# A nanobody against OX40 ligand

Target, tumor necrosis factor ligand superfamily member 4 (OX40 ligand): MLEFTEPISGRGSAFSGPGAEMEAKKQEVPPQYPPIQSIRVQFTRCENEKGCIITSPNNEETMKVQDNSIIINCDGFYLISLKGYFSEELSLSLYYRKGRKPLFSLSKVTSVDSIGVAYLAFKDKVYFNVTTHSTSYKDIQVNGGELILIHQNPGGFCAY

Starting nanobody (VHH): QVQLQESGGGLVQAGGSLRLSCAASGNIFKFPHMGWYRQAPGKERELVASINFLGSTNYADSVKGRFTISRDNAKNTVYLQMNSLKPEDTAVYYCAATQGLVKIDKVLKEEDYDYWGQGTQVTVSS

Predicted complex (target, then binder):
Amino acid sequence: MLEFTEPISGRGSAFSGPGAEMEAKKQEVPPQYPPIQSIRVQFTRCENEKGCIITSPNNEETMKVQDNSIIINCDGFYLISLKGYFSEELSLSLYYRKGRKPLFSLSKVTSVDSIGVAYLAFKDKVYFNVTTHSTSYKDIQVNGGELILIHQNPGGFCAY
Amino acid sequence: QVQLQESGGGLVQAGGSLRLSCAASGNIFKFPHMGWYRQAPGKERELVASINFLGSTNYADSVKGRFTISRDNAKNTVYLQMNSLKPEDTAVYYCAATQGLVKIDKVLKEEDYDYWGQGTQVTVSS
């Protein structure tokens, strides 16, 4: 495996070390780093006991939405960013696996703005559940609803 | 069911060393944060050391320079190397871990940990 050694660029510090000749490393190996797994989704229309609608607006994402869930293909730690404003008060949970506590829960809120880290594994599916406190509407509208997942540590198990 | 199990406790003379281990079983996931707490008789449980998934550490002032926390993510194990032990270090030592989402800007408190071990006794004699 080719190790990336940044030449201490004496170029910024007037260093004229041997780094200029280091391109002649003896090994040519194929890239060992799969594409970074990430996804940005919008979420809208939250409904009691059914969650929120998740859509991926960018076809260039390396992760996918299926059955209103983000599909986890690689084991590892994920940076998770969640933002949005709700038209009515709700309680919101982010799930990833049946039978486990949610990654994240908020009770009786009108907005969310959180960024954190969690561990997710192959075949996990990330999705919302909500509990509403008003019965006037079937759907609670979401302004600026955005959920971002970024896989943080390559080299774990992946299956596509 | 996630289970944390401490080991490595015991009786040691002042100035000695112990290495505590905490292994997780019953799951396939890794913890964003793991830590060690201790509780002496009649006192509140207090943080000893913590470590996140990137290897960043935090220590109580009373143990800095003497104790070292480390983790092995492949084995889902956290360690506490305790050197230069003092009688004041006598306590039950508890392993703790988080599972859920851990906010990047949050300073973790005792109530933020999701899983706790049963504890292992460390006794430092004069």

The site is a largely hydrophobic stretch of target strands, including Phe77, Ile80, Leu103, Phe104 and Ile115 through Tyr119, bordered by polar loops. At the start, the nanobody's CDR1 and CDR2 cover the area around Phe77, while CDR3 forms backbone hydrogen bonds with the target's Leu103, Ile115 and Val117.

Residues are numbered sequentially along each chain, not by an antibody scheme. All structures and effects on binding are computed from a model's assessment of the interface, not measured. Each candidate is made from, and compared with, the best design so far.

## CDR1 and CDR3 on the strands

With G26R/I28P/F31W/P32T, computed binding drops sharply. Of these binder residues, only Pro32 sits firmly against the target, on Phe77. The candidate has no reliable pose. Removing a glycine, adding a proline and losing another could reshape CDR1, but no single substitution can be blamed.

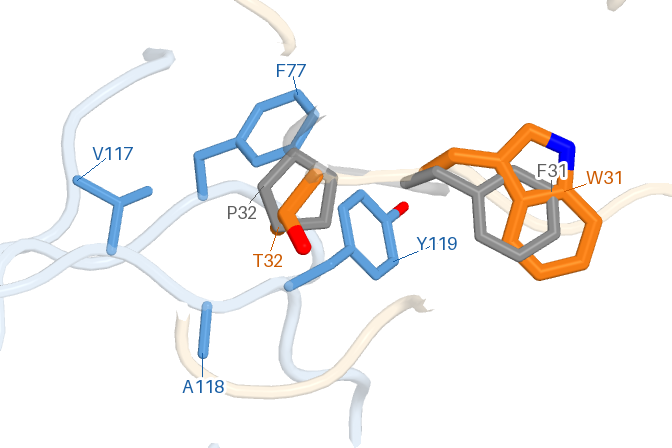
P32T and F31W near the target's Phe77 and Tyr119, with old side chains in gray, new ones in orange and target residues in blue. In every panel, a dashed line is a polar contact in that particular model; the text counts only contacts that most of the models share.

Q99I/G100V leaves predicted binding about the same. Binder position 99 trades a hydrogen bond to the target's Tyr96 for packing on its Lys101, and the new valine rests on target Leu103. The pose shifts, and binder Leu101 loses its hold on Ile80 and Leu103 while gaining a backbone bond to Val117. Gains and losses appear to cancel, and the starting design is kept.

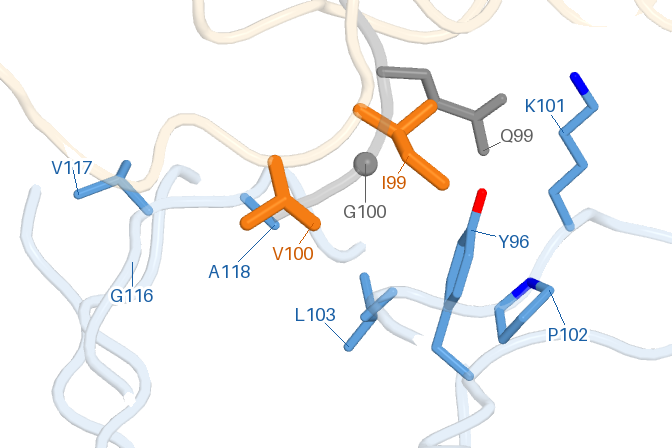
Q99I and G100V with the target's Tyr96, Lys101 and Leu103.

L101F is predicted to boost binding. The binder's leucine lies on a patch formed by the target's Ile80, Leu103, Phe104 and Gly116, and phenylalanine keeps that packing while reaching Ile115. Fuller coverage of this nonpolar surface seems to outweigh the loss of hydrogen bonds to the target's Leu103 backbone and Tyr96. This becomes the best design so far.

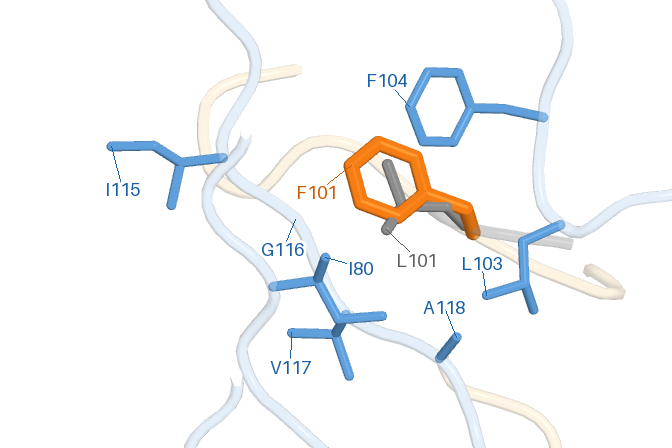
L101F with the target's Ile80, Leu103, Phe104, Ile115 and Gly116.

F29Y/K30P comes out ahead in the prediction and is carried forward. Binder Phe29 has by now no steady contact, whereas tyrosine, in a shifted pose, packs on the target's Tyr96, Tyr119 and Ala121 and hydrogen-bonds to Asp124. Proline at position 30 retains lysine's packing on target Phe77 and Tyr119 and may stiffen the loop. Either substitution could contribute.

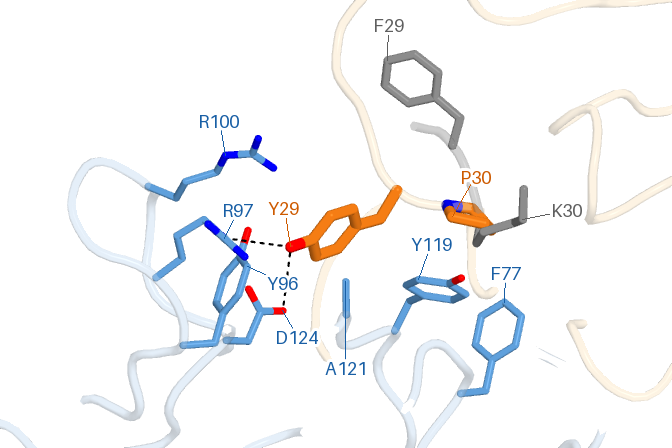
F29Y and K30P with the target's Phe77, Tyr96, Tyr119 and Asp124.

For V102N/I104G, the predicted effect is strongly negative. Binder Val102 and Ile104 pair through their backbones with the target's Val117 and Ile115, and the isoleucine also packs on Ile115 and Gly116. The pose moves and all of this disappears, with asparagine only grazing the strand. Valine and isoleucine favor extended backbones, so replacing them probably undermines the pairing.

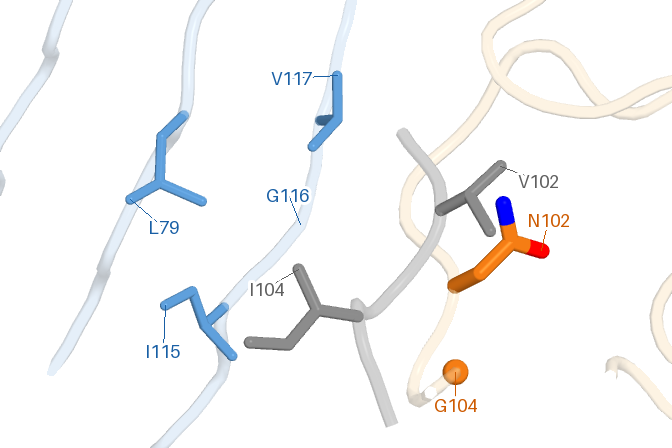
V102N and I104G beside the target's Ile115, Gly116 and Val117.

N27L/F101L also falls far behind in the prediction. Binder Leu27 only brushes target Arg100, and leucine at 101 gives up the ring's contacts with target Ser114 and Ile115. As the pose shifts, binder Tyr29 loses Tyr96 and Asp124, and binder Ile104 packs less fully. The result agrees with the earlier gain from phenylalanine, though N27L may share the cost.

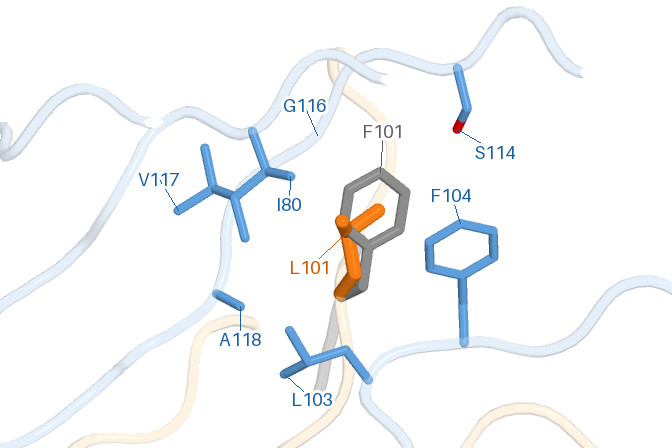
F101L with the target's Ile80, Leu103, Phe104 and Ser114.

## The polar rim and the hydrophobic center

Computed binding goes up with L54R/Q99D, and both substitutions are kept. Neither original residue has a steady contact at this stage. In CDR2, Arg54 now hydrogen-bonds to the target's Gln152, while binder Asp99 lightly touches target Arg100, whose charge it complements. The pose also shifts, taking binder Tyr29 from Tyr96 and Asp124 to Arg97, so the source of the gain is uncertain.

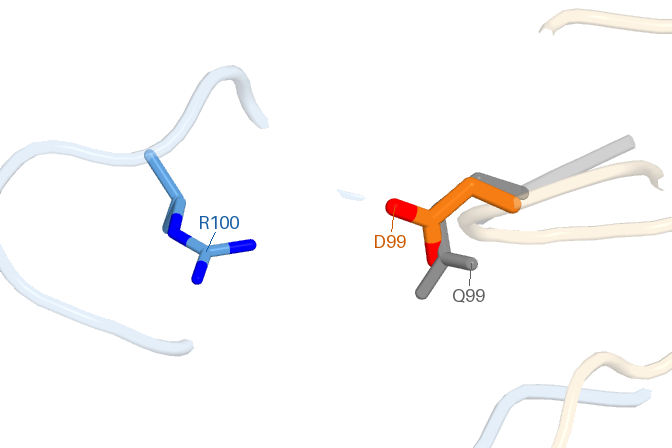
Q99D near the target's Arg100.

P30E/F101R is predicted to diminish binding greatly, and no dependable pose emerges. Binder Pro30 normally rests on the target's Phe77 and Tyr119, and binder Phe101 on the patch around Leu103. Charged groups would be costly to bury at either nonpolar spot.

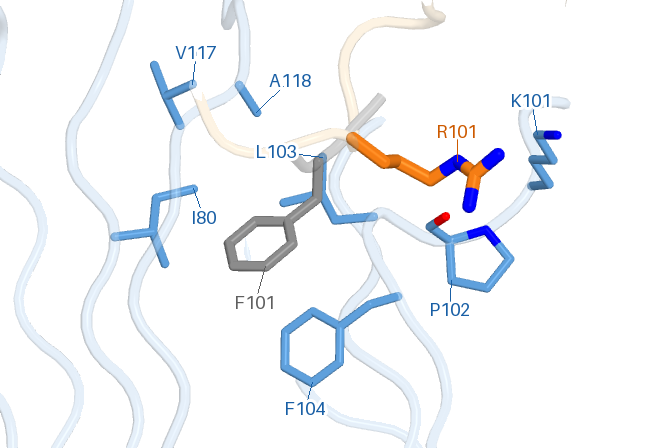
F101R, laid onto the earlier design's pose, with the target's Ile80, Leu103 and Phe104.

With P32L/F101V, computed binding again falls steeply. Binder Leu32 extends from target Phe77 to Val117 and Ala118, but the short valine at 101 loses Ile80 and Ile115 while picking up Ala118. Binder Phe53 also leaves target Gln152. The added contacts apparently cannot make up for a smaller side chain on the patch, a less constrained CDR1, or both.

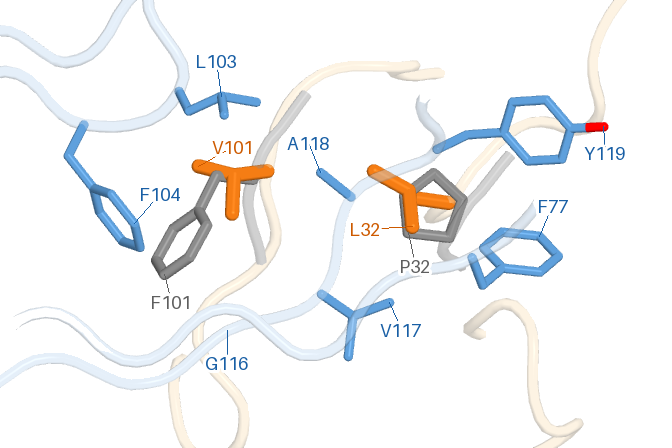
F101V and P32L with the target's Phe77, Leu103, Phe104, Val117 and Ala118.

K103E makes little difference to the prediction and is not retained. The binder's lysine only skims the target strand from Ser114 to Gly116. Glutamate hydrogen-bonds to Ser114, and binder Asp114 forms a salt bridge with target Lys101. Such polar contacts may gain little over contact with water.

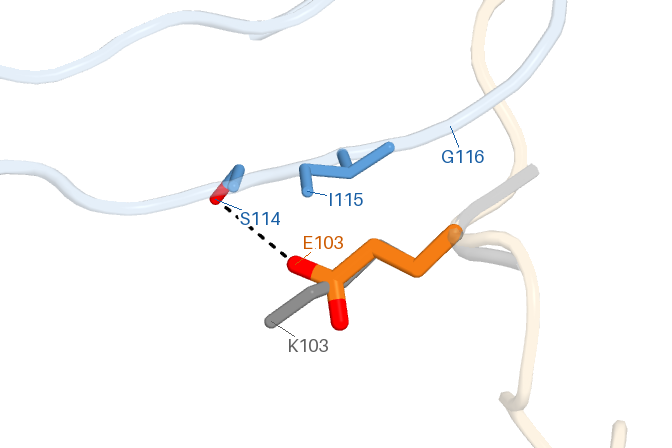
K103E beside the target's Ser114, Ile115 and Gly116.

The predicted effect of Y29D/H33Q/V107I/K109E is positive, making this the best design so far. Binder Tyr29 packs on the target's Arg97, Tyr119 and Ala121. Aspartate keeps the Tyr119 contact and forms salt bridges with Arg97 and Arg100. The other substituted positions have no steady target contact before or after, so charge pairing is a plausible explanation, although Y29D is not tested alone.

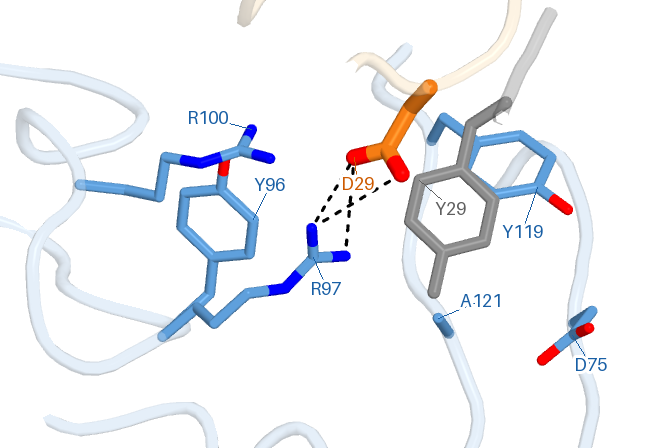
Y29D with the target's Arg97, Arg100 and Tyr119.

## The base of CDR3 and the CDR1 face

T98I/D99S comes out ahead in the prediction and is adopted. Neither binder position has a steady target contact, before or after. Farther along CDR3, Ile104 gains packing on target Gly116, which hints at a change in how the loop sits, but the contacts do not otherwise explain the result.

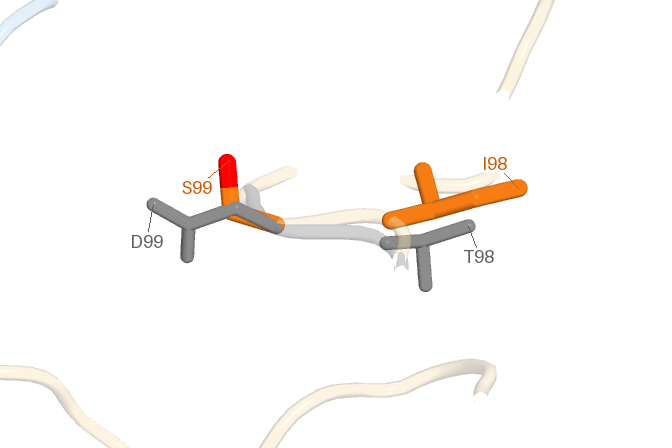
D99S and T98I, with no target residue close enough to be drawn.

Computed binding goes down with G100A. The binder's glycine lies just off target Val117 and Ala118. Alanine adds a faint touch on Leu103, and binder Asp105 gains packing on Ile115, so the contacts do not account for the decline. Valine was tolerated here earlier, alongside Q99I and in a shifted pose, which suggests that the preference for glycine depends on context.

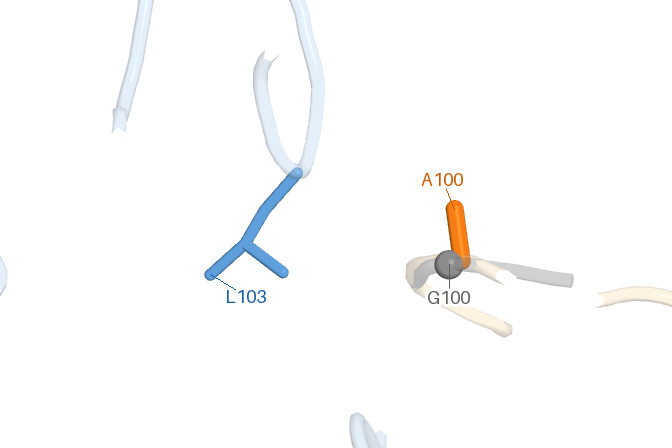
G100A near the target's Leu103.

D29W/P32L is predicted to weaken binding severely. Tryptophan at binder position 29 finds no steady partner, forfeiting the salt bridges to target Arg97 and Arg100 and the packing on Tyr119. Binder Leu32 again reaches Val117 and Ala118, while binder Phe53 loses Gln152 and Phe101 loses Ile115. Both lost charge pairing and disturbed packing probably matter.

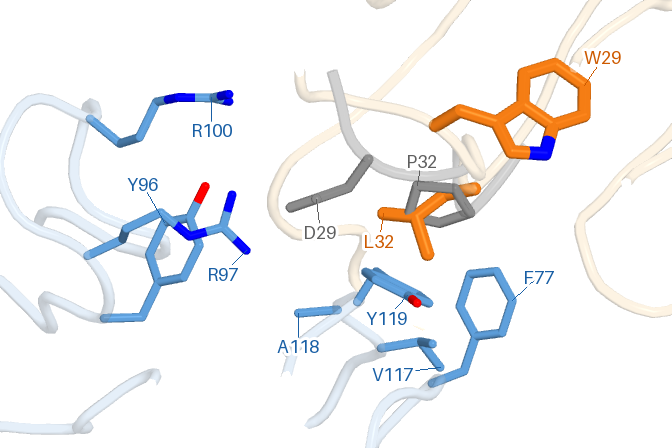
P32L and D29W with the target's Phe77, Arg97, Arg100 and Tyr119.

P30G/P32L/F101V/K103Y lands far behind in the prediction. Binder Gly30 scarcely reaches the target's Phe77 and Tyr119, and binder Val101 packs only on Gly116 and Ala118. Binder Tyr103 meets target Phe104 and Leu32 spreads as before, but Asp29 loses its salt bridges and Asn27 its backbone bond to target Arg100. Both loops seem to lose their footing.

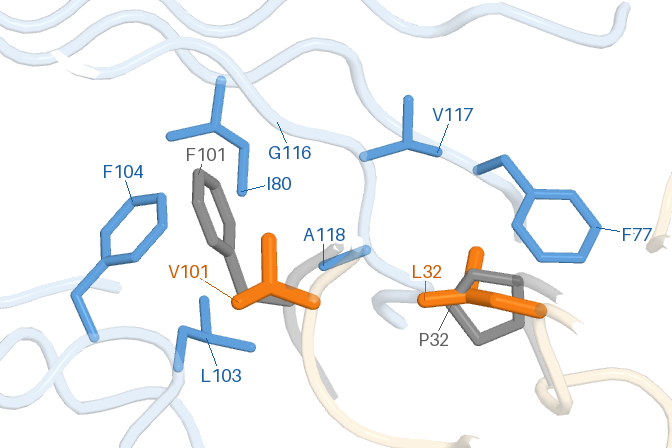
F101V and P32L with the target's Phe77, Ile80, Leu103, Phe104 and Ala118.

Predicted binding is essentially unchanged by P30V, and proline stays. Valine packs on the same target rings, Phe77 and Tyr119, although binder Asn27 loses its backbone bond to Arg100. A compact nonpolar side chain appears to be enough here.

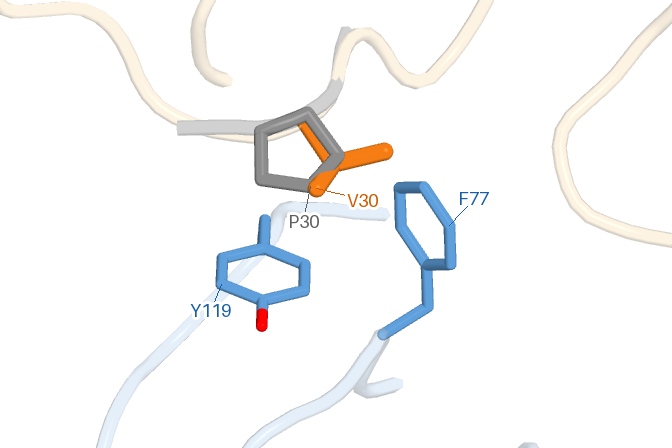
P30V with the target's Phe77 and Tyr119.

## The complete interface

The best design overall is the T98I/D99S candidate, which differs from the start by F29D/K30P/H33Q/L54R/T98I/Q99S/L101F/V107I/K109E. Its computed binding is far better than the starting design's, and its interface is predicted with confidence.

Final nanobody: QVQLQESGGGLVQAGGSLRLSCAASGNIDPFPQMGWYRQAPGKERELVASINFRGSTNYADSVKGRFTISRDNAKNTVYLQMNSLKPEDTAVYYCAAISGFVKIDKILEEEDYDYWGQGTQVTVSS

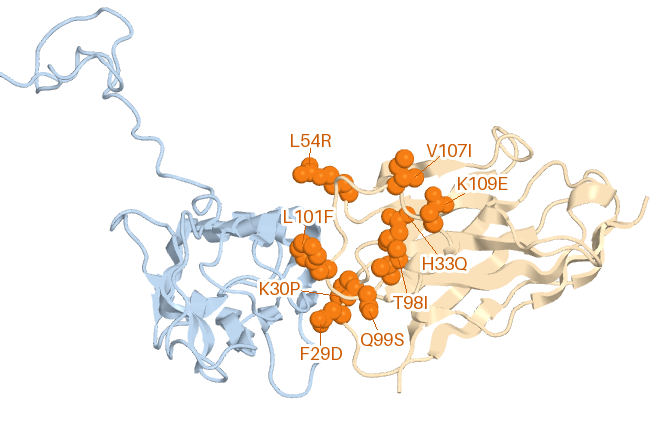
The final complex, with the target in pale blue, the binder in pale orange and side chains that differ from the start as orange spheres.

The predictions favor a hydrophobic center with matched polar edges. In CDR3, they favor an aromatic ring at binder position 101, covering the patch around the target's Ile80, Leu103 and Phe104. Beside it, the β-branched Val102 and Ile104 pair with the target strand at Val117 and Ile115, and glycine is preferred to alanine at binder position 100.

Around the target's Phe77, the favored binder has proline or valine at 30, together with Pro32 and Phe53. At the rim, it places Asp29 against the target's Arg97 and Arg100, Asn27 against Arg100, and Arg54 against Gln152, though these residues are never tested singly.

The predictions argue against shrinking or charging binder position 101, disrupting the CDR3 strand pairing, putting glutamate or glycine at 30, trading Asp29 for tryptophan, or replacing Pro32. Most of these cautions rest on combined substitutions, so the individual costs remain uncertain.